# Antibody replacements against a DUF1330 domain-containing protein

A proline, ringed by aromatic side chains of the starting antibody Fv, marks this helical site on the target, a DUF1330 domain-containing protein from Pseudomonadota. All structures and binding outcomes here are computed predictions, not measurements.

Target sequence: MKGYLVLDFSITDFNVFKEYIEKIPQFIHQHGGKYIVQGVVPETMEGDWSPERLVILEFPSPEKAKAFLKDPDAQPLFAIRHDSTKSQLILLKDATRALQYYRDQPVT

Starting design: VH: QVQLVQSGAEVKKPGASVKVSCKAFGYTFTSDVMHWVRQAPGQGLEWVGWIYPKAGVSNYAQKFQGRVTMTRDTSISTAYMELSRLRSDDTAVYYCARKEFLIFGLDIWGQGTMVTVSS VL: DIQMTQSPSSVSASVGDRVTIACRASESIGNKLNWYQQRPGKAPQLLIYAASKLQSGVPSRFSGSGSGTDFTLTINSLQPEDFATYYCQQEYELPWTFGGGTKLEIK

Numbering is sequential along each chain, not by an antibody scheme. The proline is target Pro76, contacted by heavy-chain Val33, Trp50, Tyr52 and Phe101.

## Trial 1: heavy-chain K54Y and L102K

Heavy-chain K54Y with L102K is worth a look, because it improves predicted binding. In CDR-H2, Tyr54 trades the lysine's salt bridge with target Glu19 for packing against target Val16 and a hydrogen bond to the backbone of target Asn15. In CDR-H3, Lys102 only grazes target Gln26, whereas leucine lay against target Gln26 and Phe27.

New hydrogen bonds from the heavy-chain backbone to target Lys23 and Gln26 may contribute. Both replacements enter the running best.

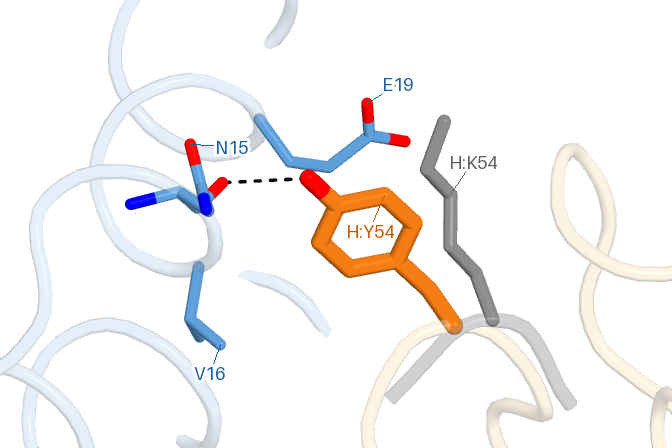
Heavy-chain K54Y, with the old side chain in gray, the new one in orange, and target Asn15, Val16 and Glu19 in blue. Dashes in these pictures mark polar contacts in a single prediction; the text follows the consensus of the predictions, so the two can differ.

## Trial 2: heavy-chain Y52V and F101L

Bearing heavy-chain Y52V and F101L, the binder is predicted to bind far less strongly than the running best. Val52 still meets target Pro76 and Ile80 but lacks the hydroxyl that bonded to target Glu19. Leu101 keeps the phenylalanine's packing partners, though its backbone hydrogen bond to target Gln26 goes. The salt bridge from light-chain Glu93 to target Lys70 also breaks, so lost polar contacts may be the cause. Neither replacement is kept.

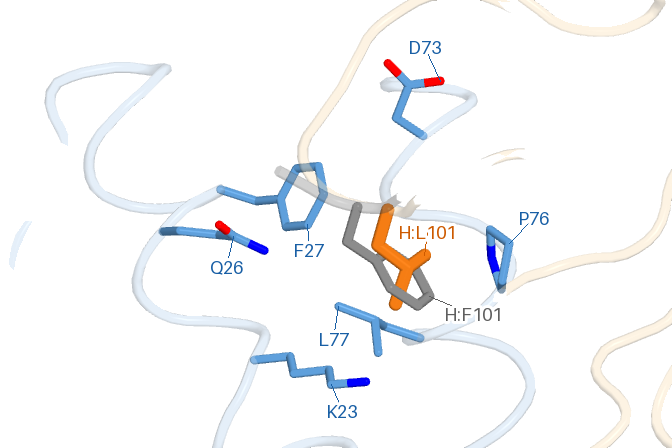
Heavy-chain F101L with target Lys23, Gln26, Phe27, Pro76 and Leu77.

## Trial 3: heavy-chain A55L, light-chain E91M and E93D

If you make heavy-chain A55L with light-chain E91M and E93D, predicted binding drops sharply. The variant cannot be placed reliably, so its contacts are unknown. Leucine may crowd the spot where heavy-chain Ala55 brushes target Val16 and Ile80, and the shorter light-chain Asp93 may pair poorly with target Lys70. The running best stands.

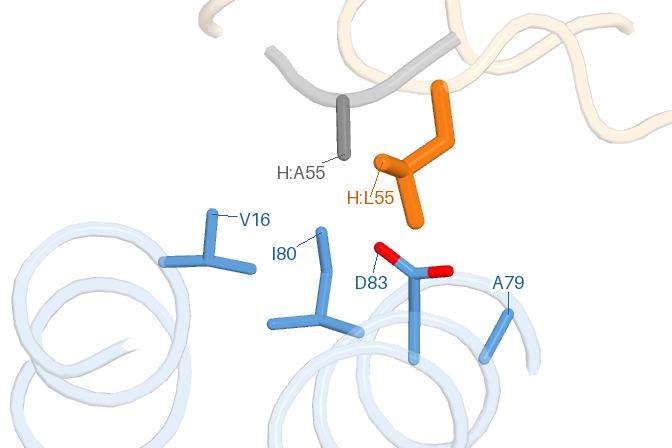
Heavy-chain A55L with target Val16, Ala79, Ile80 and Asp83.

## Trial 4: heavy-chain Y54E, V57D and S58T

Heavy-chain Y54E, V57D and S58T together greatly impair predicted binding and are dropped. No dependable complex emerges. In the running best, heavy-chain Tyr54 rests on target Val16 and Glu19, heavy-chain Val57 meets target Ala79, and position 58 makes no lasting contact. Two new acids in this loop plausibly repel target Glu19 and Asp83.

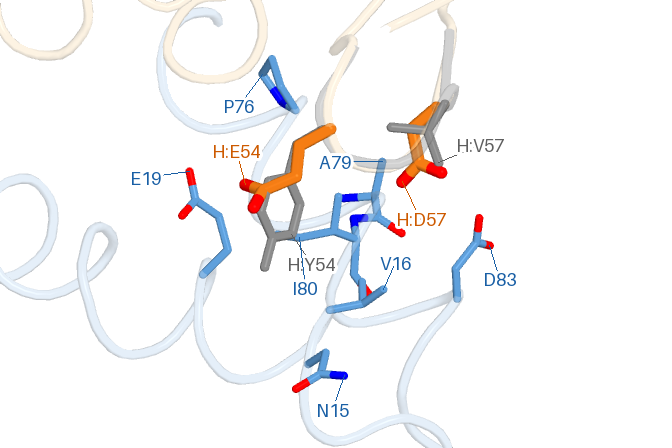
Heavy-chain V57D and Y54E, laid onto the earlier design's pose, with target Val16, Glu19, Ala79 and Asp83.

## Trial 5: heavy-chain Y54K, light-chain K53N

With heavy-chain Y54K and light-chain K53N, the binder is predicted to bind more strongly, and both carry forward. The restored heavy-chain Lys54 lies against target Glu19, though close to the like charge of target Lys23. Heavy-chain Tyr52 gains a hydrogen bond to that target lysine and heavy-chain Val57 reaches target Ile80, perhaps offsetting the loss of the backbone hydrogen bonds from trial 1. Light-chain position 53 has no stable contact before or after.

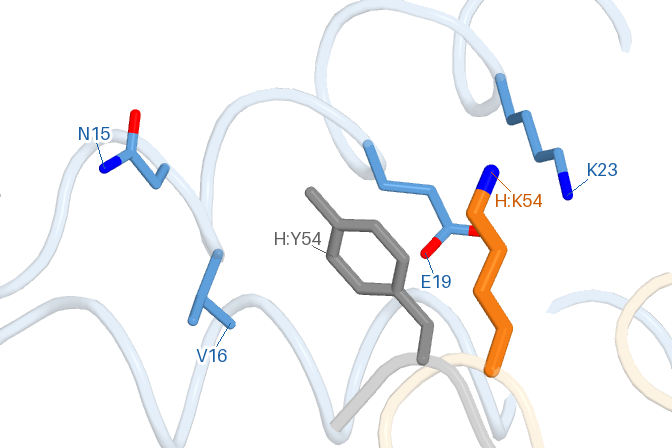
Heavy-chain Y54K with target Asn15, Val16, Glu19 and Lys23.

## Trial 6: heavy-chain F101L, light-chain L94K

If you make heavy-chain F101L and light-chain L94K, expected binding falls steeply, leaving no trustworthy pose. Heavy-chain Phe101 covers target Asp73 and Pro76 in the running best, while light-chain Leu94 covers target Pro72 and Gln75. Proline rings offer nonpolar surface, which a smaller or charged partner may suit less well. Both replacements are discarded.

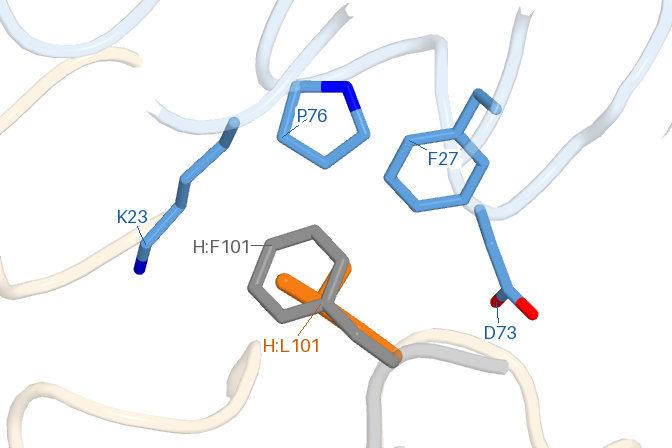
Heavy-chain F101L with target Lys23, Phe27, Asp73 and Pro76.

## Trial 7: heavy-chain V57R, light-chain E91M

Heavy-chain V57R with light-chain E91M severely weakens modelled binding and is not kept. The docking is uncertain, but arginine may fit badly where valine sits against target Ala79 and Ile80. Methionine removes a negative charge near target Asp73, yet any relief fails to rescue the pair.

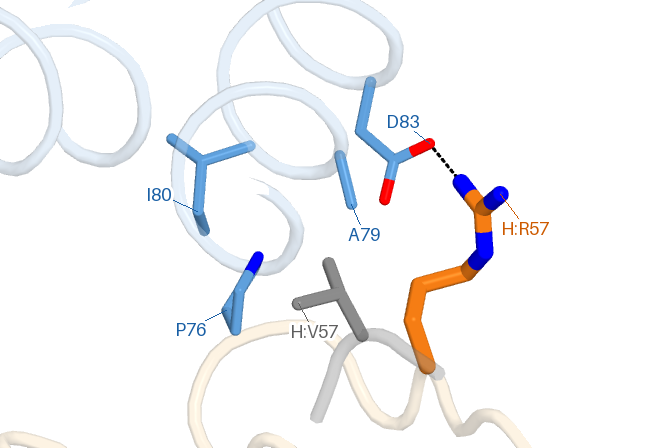
Heavy-chain V57R with target Pro76, Ala79, Ile80 and Asp83.

## Trial 8: heavy-chain Y52H and K54E, light-chain E93D

Bearing heavy-chain Y52H and K54E plus light-chain E93D, the binder is expected to bind far less strongly and has no reliable placement. Histidine may not reproduce the tyrosine's hydrogen bonds to target Glu19 and Lys23, and heavy-chain Glu54 would face that same target acid. The light-chain salt bridge to target Lys70 is also at risk. The running best is unchanged.

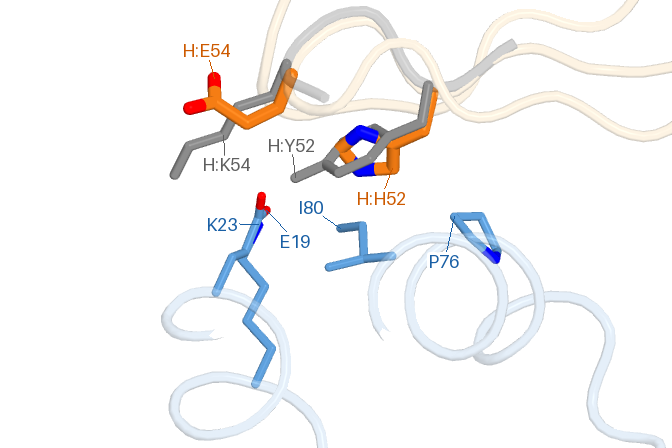
Heavy-chain Y52H and K54E, laid onto the earlier design's pose, with target Glu19, Lys23, Pro76 and Ile80.

## Trial 9: heavy-chain K54E, light-chain E93S

If you make heavy-chain K54E and light-chain E93S, computed binding goes far down, so neither stays. Without a credible complex, the likely explanation is charge: glutamate puts an acid beside target Glu19, while serine deprives target Lys70 of its acidic partner.

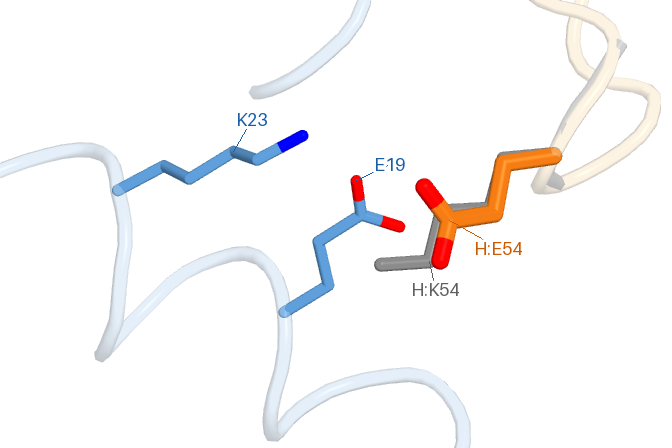
Heavy-chain K54E, laid onto the earlier design's pose, with target Glu19 and Lys23.

## Trial 10: heavy-chain K54G and A55D

Heavy-chain K54G with A55D greatly reduces predicted binding and is set aside. The binding mode is unresolved. Glycine removes the side chain lying on target Glu19 and may loosen the loop, while aspartate would press a charge against nonpolar target Ile80.

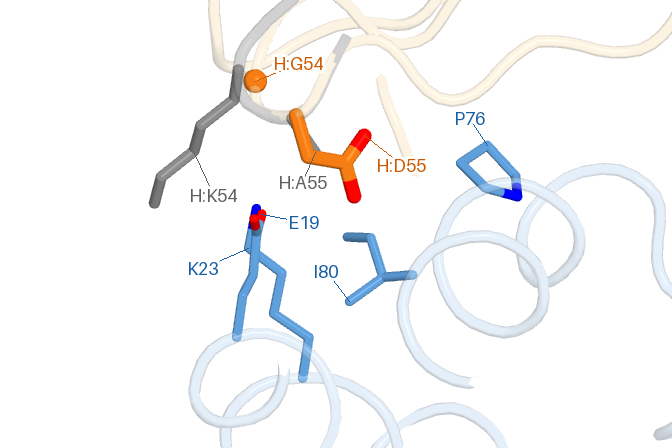
Heavy-chain A55D and K54G, laid onto the earlier design's pose, with target Glu19, Lys23, Pro76 and Ile80.

## Trial 11: heavy-chain V57K and I103Y, light-chain Y92R

Carrying heavy-chain V57K and I103Y with light-chain Y92R, the binder is predicted to bind less strongly. Heavy-chain Lys57 gains a salt bridge with target Asp83 but leaves target Ile80. The other two positions make at most glancing contact before or after. Heavy-chain Tyr52 loses its bond to target Lys23, and heavy-chain Lys102 its packing against target Gln26 and Phe27. These losses may outweigh the new bridge, and the running best holds.

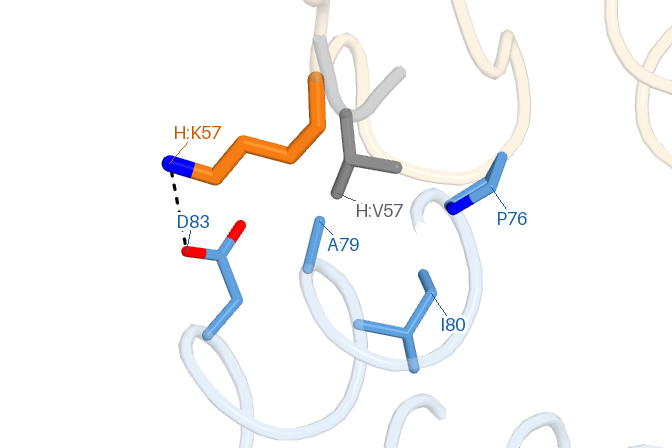
Heavy-chain V57K with target Pro76, Ala79, Ile80 and Asp83.

## Trial 12: heavy-chain I103K, light-chain L94R

If you make heavy-chain I103K and light-chain L94R, modelled binding falls a long way. Heavy-chain Lys103 only skims target Asp73, as isoleucine did. Light-chain Arg94 gives up the leucine's packing against target Pro72 and Gln75, and heavy-chain Phe101 slips off target Pro76. Poorer cover for both prolines is a plausible cause. Neither replacement is retained.

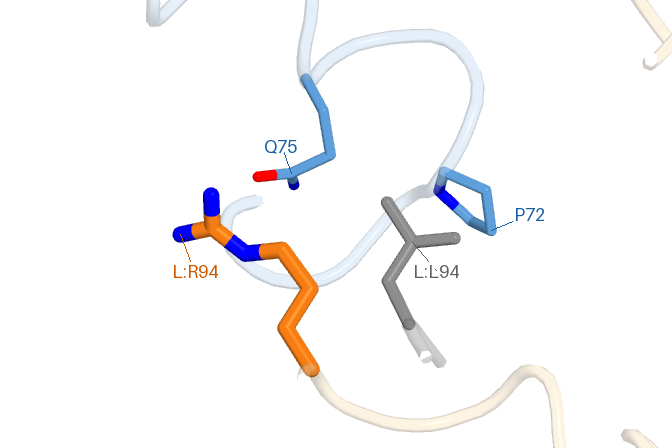
Light-chain L94R with target Pro72 and Gln75.

## Trial 13: heavy-chain E100Q, light-chain G30D and W96F

Heavy-chain E100Q with light-chain G30D and W96F improves predicted binding, and all three join the running best. Light-chain Phe96 rests on target Pro72 as tryptophan did, and light-chain position 30 still makes no consistent contact. Heavy-chain Gln100 removes a negative charge at the edge of target Asp73, which may help, but the contacts do not explain the gain.

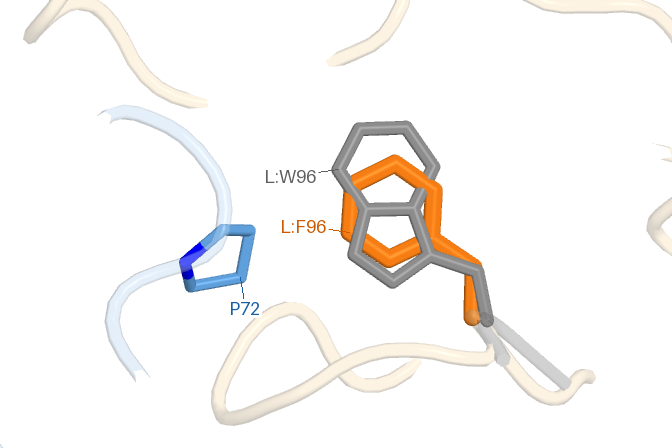
Light-chain W96F with target Pro72.

## Trial 14: heavy-chain Q100R, light-chain E91F

Bearing heavy-chain Q100R and light-chain E91F, the binder is expected to bind much less strongly. The arginine finds no salt bridge with target Asp73. The phenylalanine removes a like charge there but hardly reaches target Pro72 or Asp73. Meanwhile, heavy-chain Tyr52 loses its bond to target Lys23 and heavy-chain Val57 leaves target Ile80, suggesting a shifted fit. The pair is dropped.

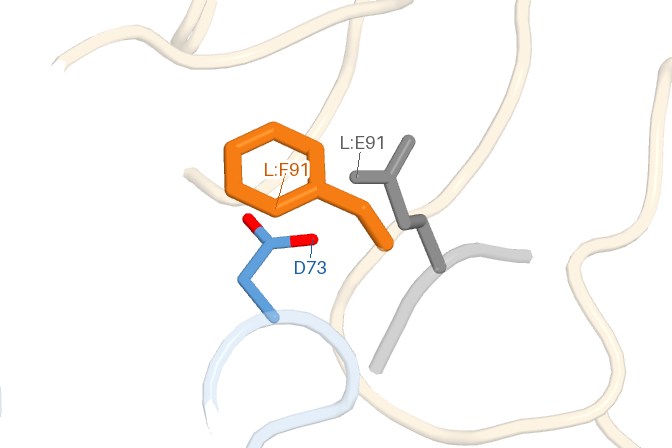
Light-chain E91F with target Asp73.

## Trial 15: heavy-chain K99R, light-chain E93D

If you make heavy-chain K99R and light-chain E93D, predicted binding declines sharply, although both preserve charge. Heavy-chain Arg99 keeps the salt bridge with target Asp73, while light-chain Asp93 touches target Lys70 without bridging to it. The shorter acid is the more visible suspect, but the bulkier arginine may also matter. Neither carries forward.

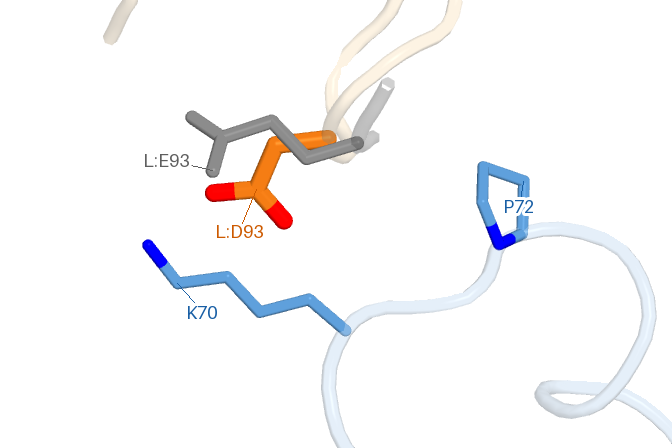
Light-chain E93D with target Lys70 and Pro72.

## Trial 16: heavy-chain V33I and F101Y, light-chain E93A

Heavy-chain V33I and F101Y with light-chain E93A greatly impair computed binding and are not adopted. In CDR-H1, Ile33 meets target Pro76 more fully than valine did. Heavy-chain Tyr101, however, leaves target Asp73 and Pro76 for target Phe27 and a hydrogen bond to target Gln26. Light-chain Ala93 cannot form the salt bridge with target Lys70. The new contacts apparently do not repay these losses.

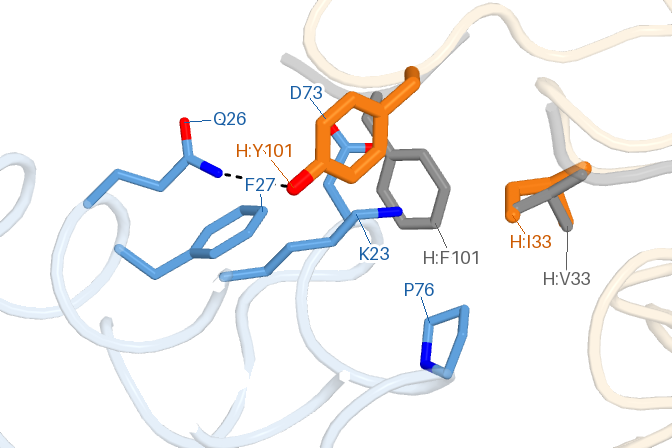
Heavy-chain F101Y and V33I with target Gln26, Phe27, Asp73 and Pro76.

## Trial 17: heavy-chain W50S and K99E, light-chain L94Q

With heavy-chain W50S and K99E plus light-chain L94Q, the binder is predicted to bind far less strongly, and its position is uncertain. Serine removes the broad ring over target Gln75 and Pro76, glutamate reverses the charge facing target Asp73, and glutamine offers target Pro72 a more polar partner. Any of these could hurt, and none is kept.

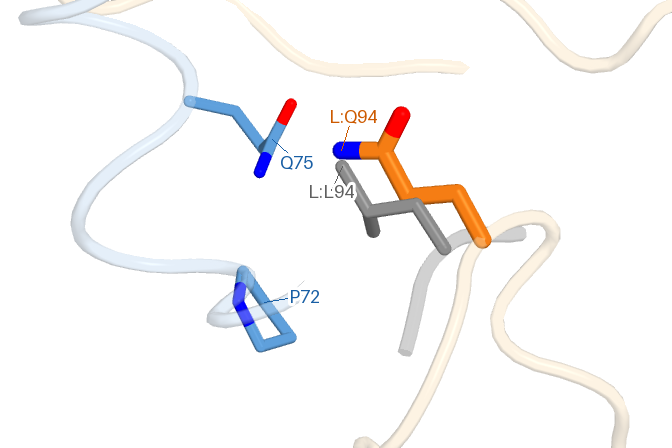
Light-chain L94Q, laid onto the earlier design's pose, with target Pro72 and Gln75.

## The resulting design

The overall best comes from trial 13. It is predicted to bind far better than the start, with a confidently modelled interface. It carries heavy-chain E100Q and L102K with light-chain G30D, K53N and W96F, and heavy-chain position 54 is back to lysine.

Final design: VH: QVQLVQSGAEVKKPGASVKVSCKAFGYTFTSDVMHWVRQAPGQGLEWVGWIYPKAGVSNYAQKFQGRVTMTRDTSISTAYMELSRLRSDDTAVYYCARKQFKIFGLDIWGQGTMVTVSS VL: DIQMTQSPSSVSASVGDRVTIACRASESIDNKLNWYQQRPGKAPQLLIYAASNLQSGVPSRFSGSGSGTDFTLTINSLQPEDFATYYCQQEYELPFTFGGGTKLEIK

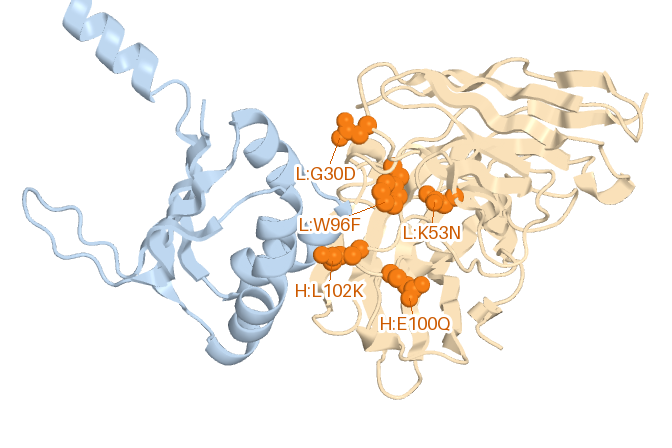
The whole final complex, with the target in pale blue, the binder in pale orange, and side chains that differ from the start as orange spheres.

## What this target wants from a binder

Every trial combines replacements, so preferences at single positions are inferred. The predictions favor aromatic and nonpolar cover for the target's prolines: heavy-chain Trp50, Tyr52 and Phe101 over target Pro76, and light-chain Leu94 and Phe96 over target Pro72. Small nonpolar heavy-chain Ala55 and Val57 suit the patch around target Ile80.

Around this core, they favor salt bridges from heavy-chain Lys54 to target Glu19, heavy-chain Lys99 to target Asp73, and light-chain Glu93 to target Lys70. Heavy-chain Tyr52 adds hydrogen bonds to target Glu19 and Lys23. Heavy-chain Lys102 lies along target Gln26 and Phe27 and hydrogen-bonds to target Gln30.

The predictions argue against acids at heavy-chain positions 54, 55 and 57, bases at 57, and smaller side chains in place of the heavy-chain aromatics. In the light chain, they disfavor shortening Glu93 or making Leu94 polar or charged. Even light-chain Glu91, despite its like charge near target Asp73, is best left alone on this evidence, since every variant with a nonpolar residue there is predicted to bind far less strongly.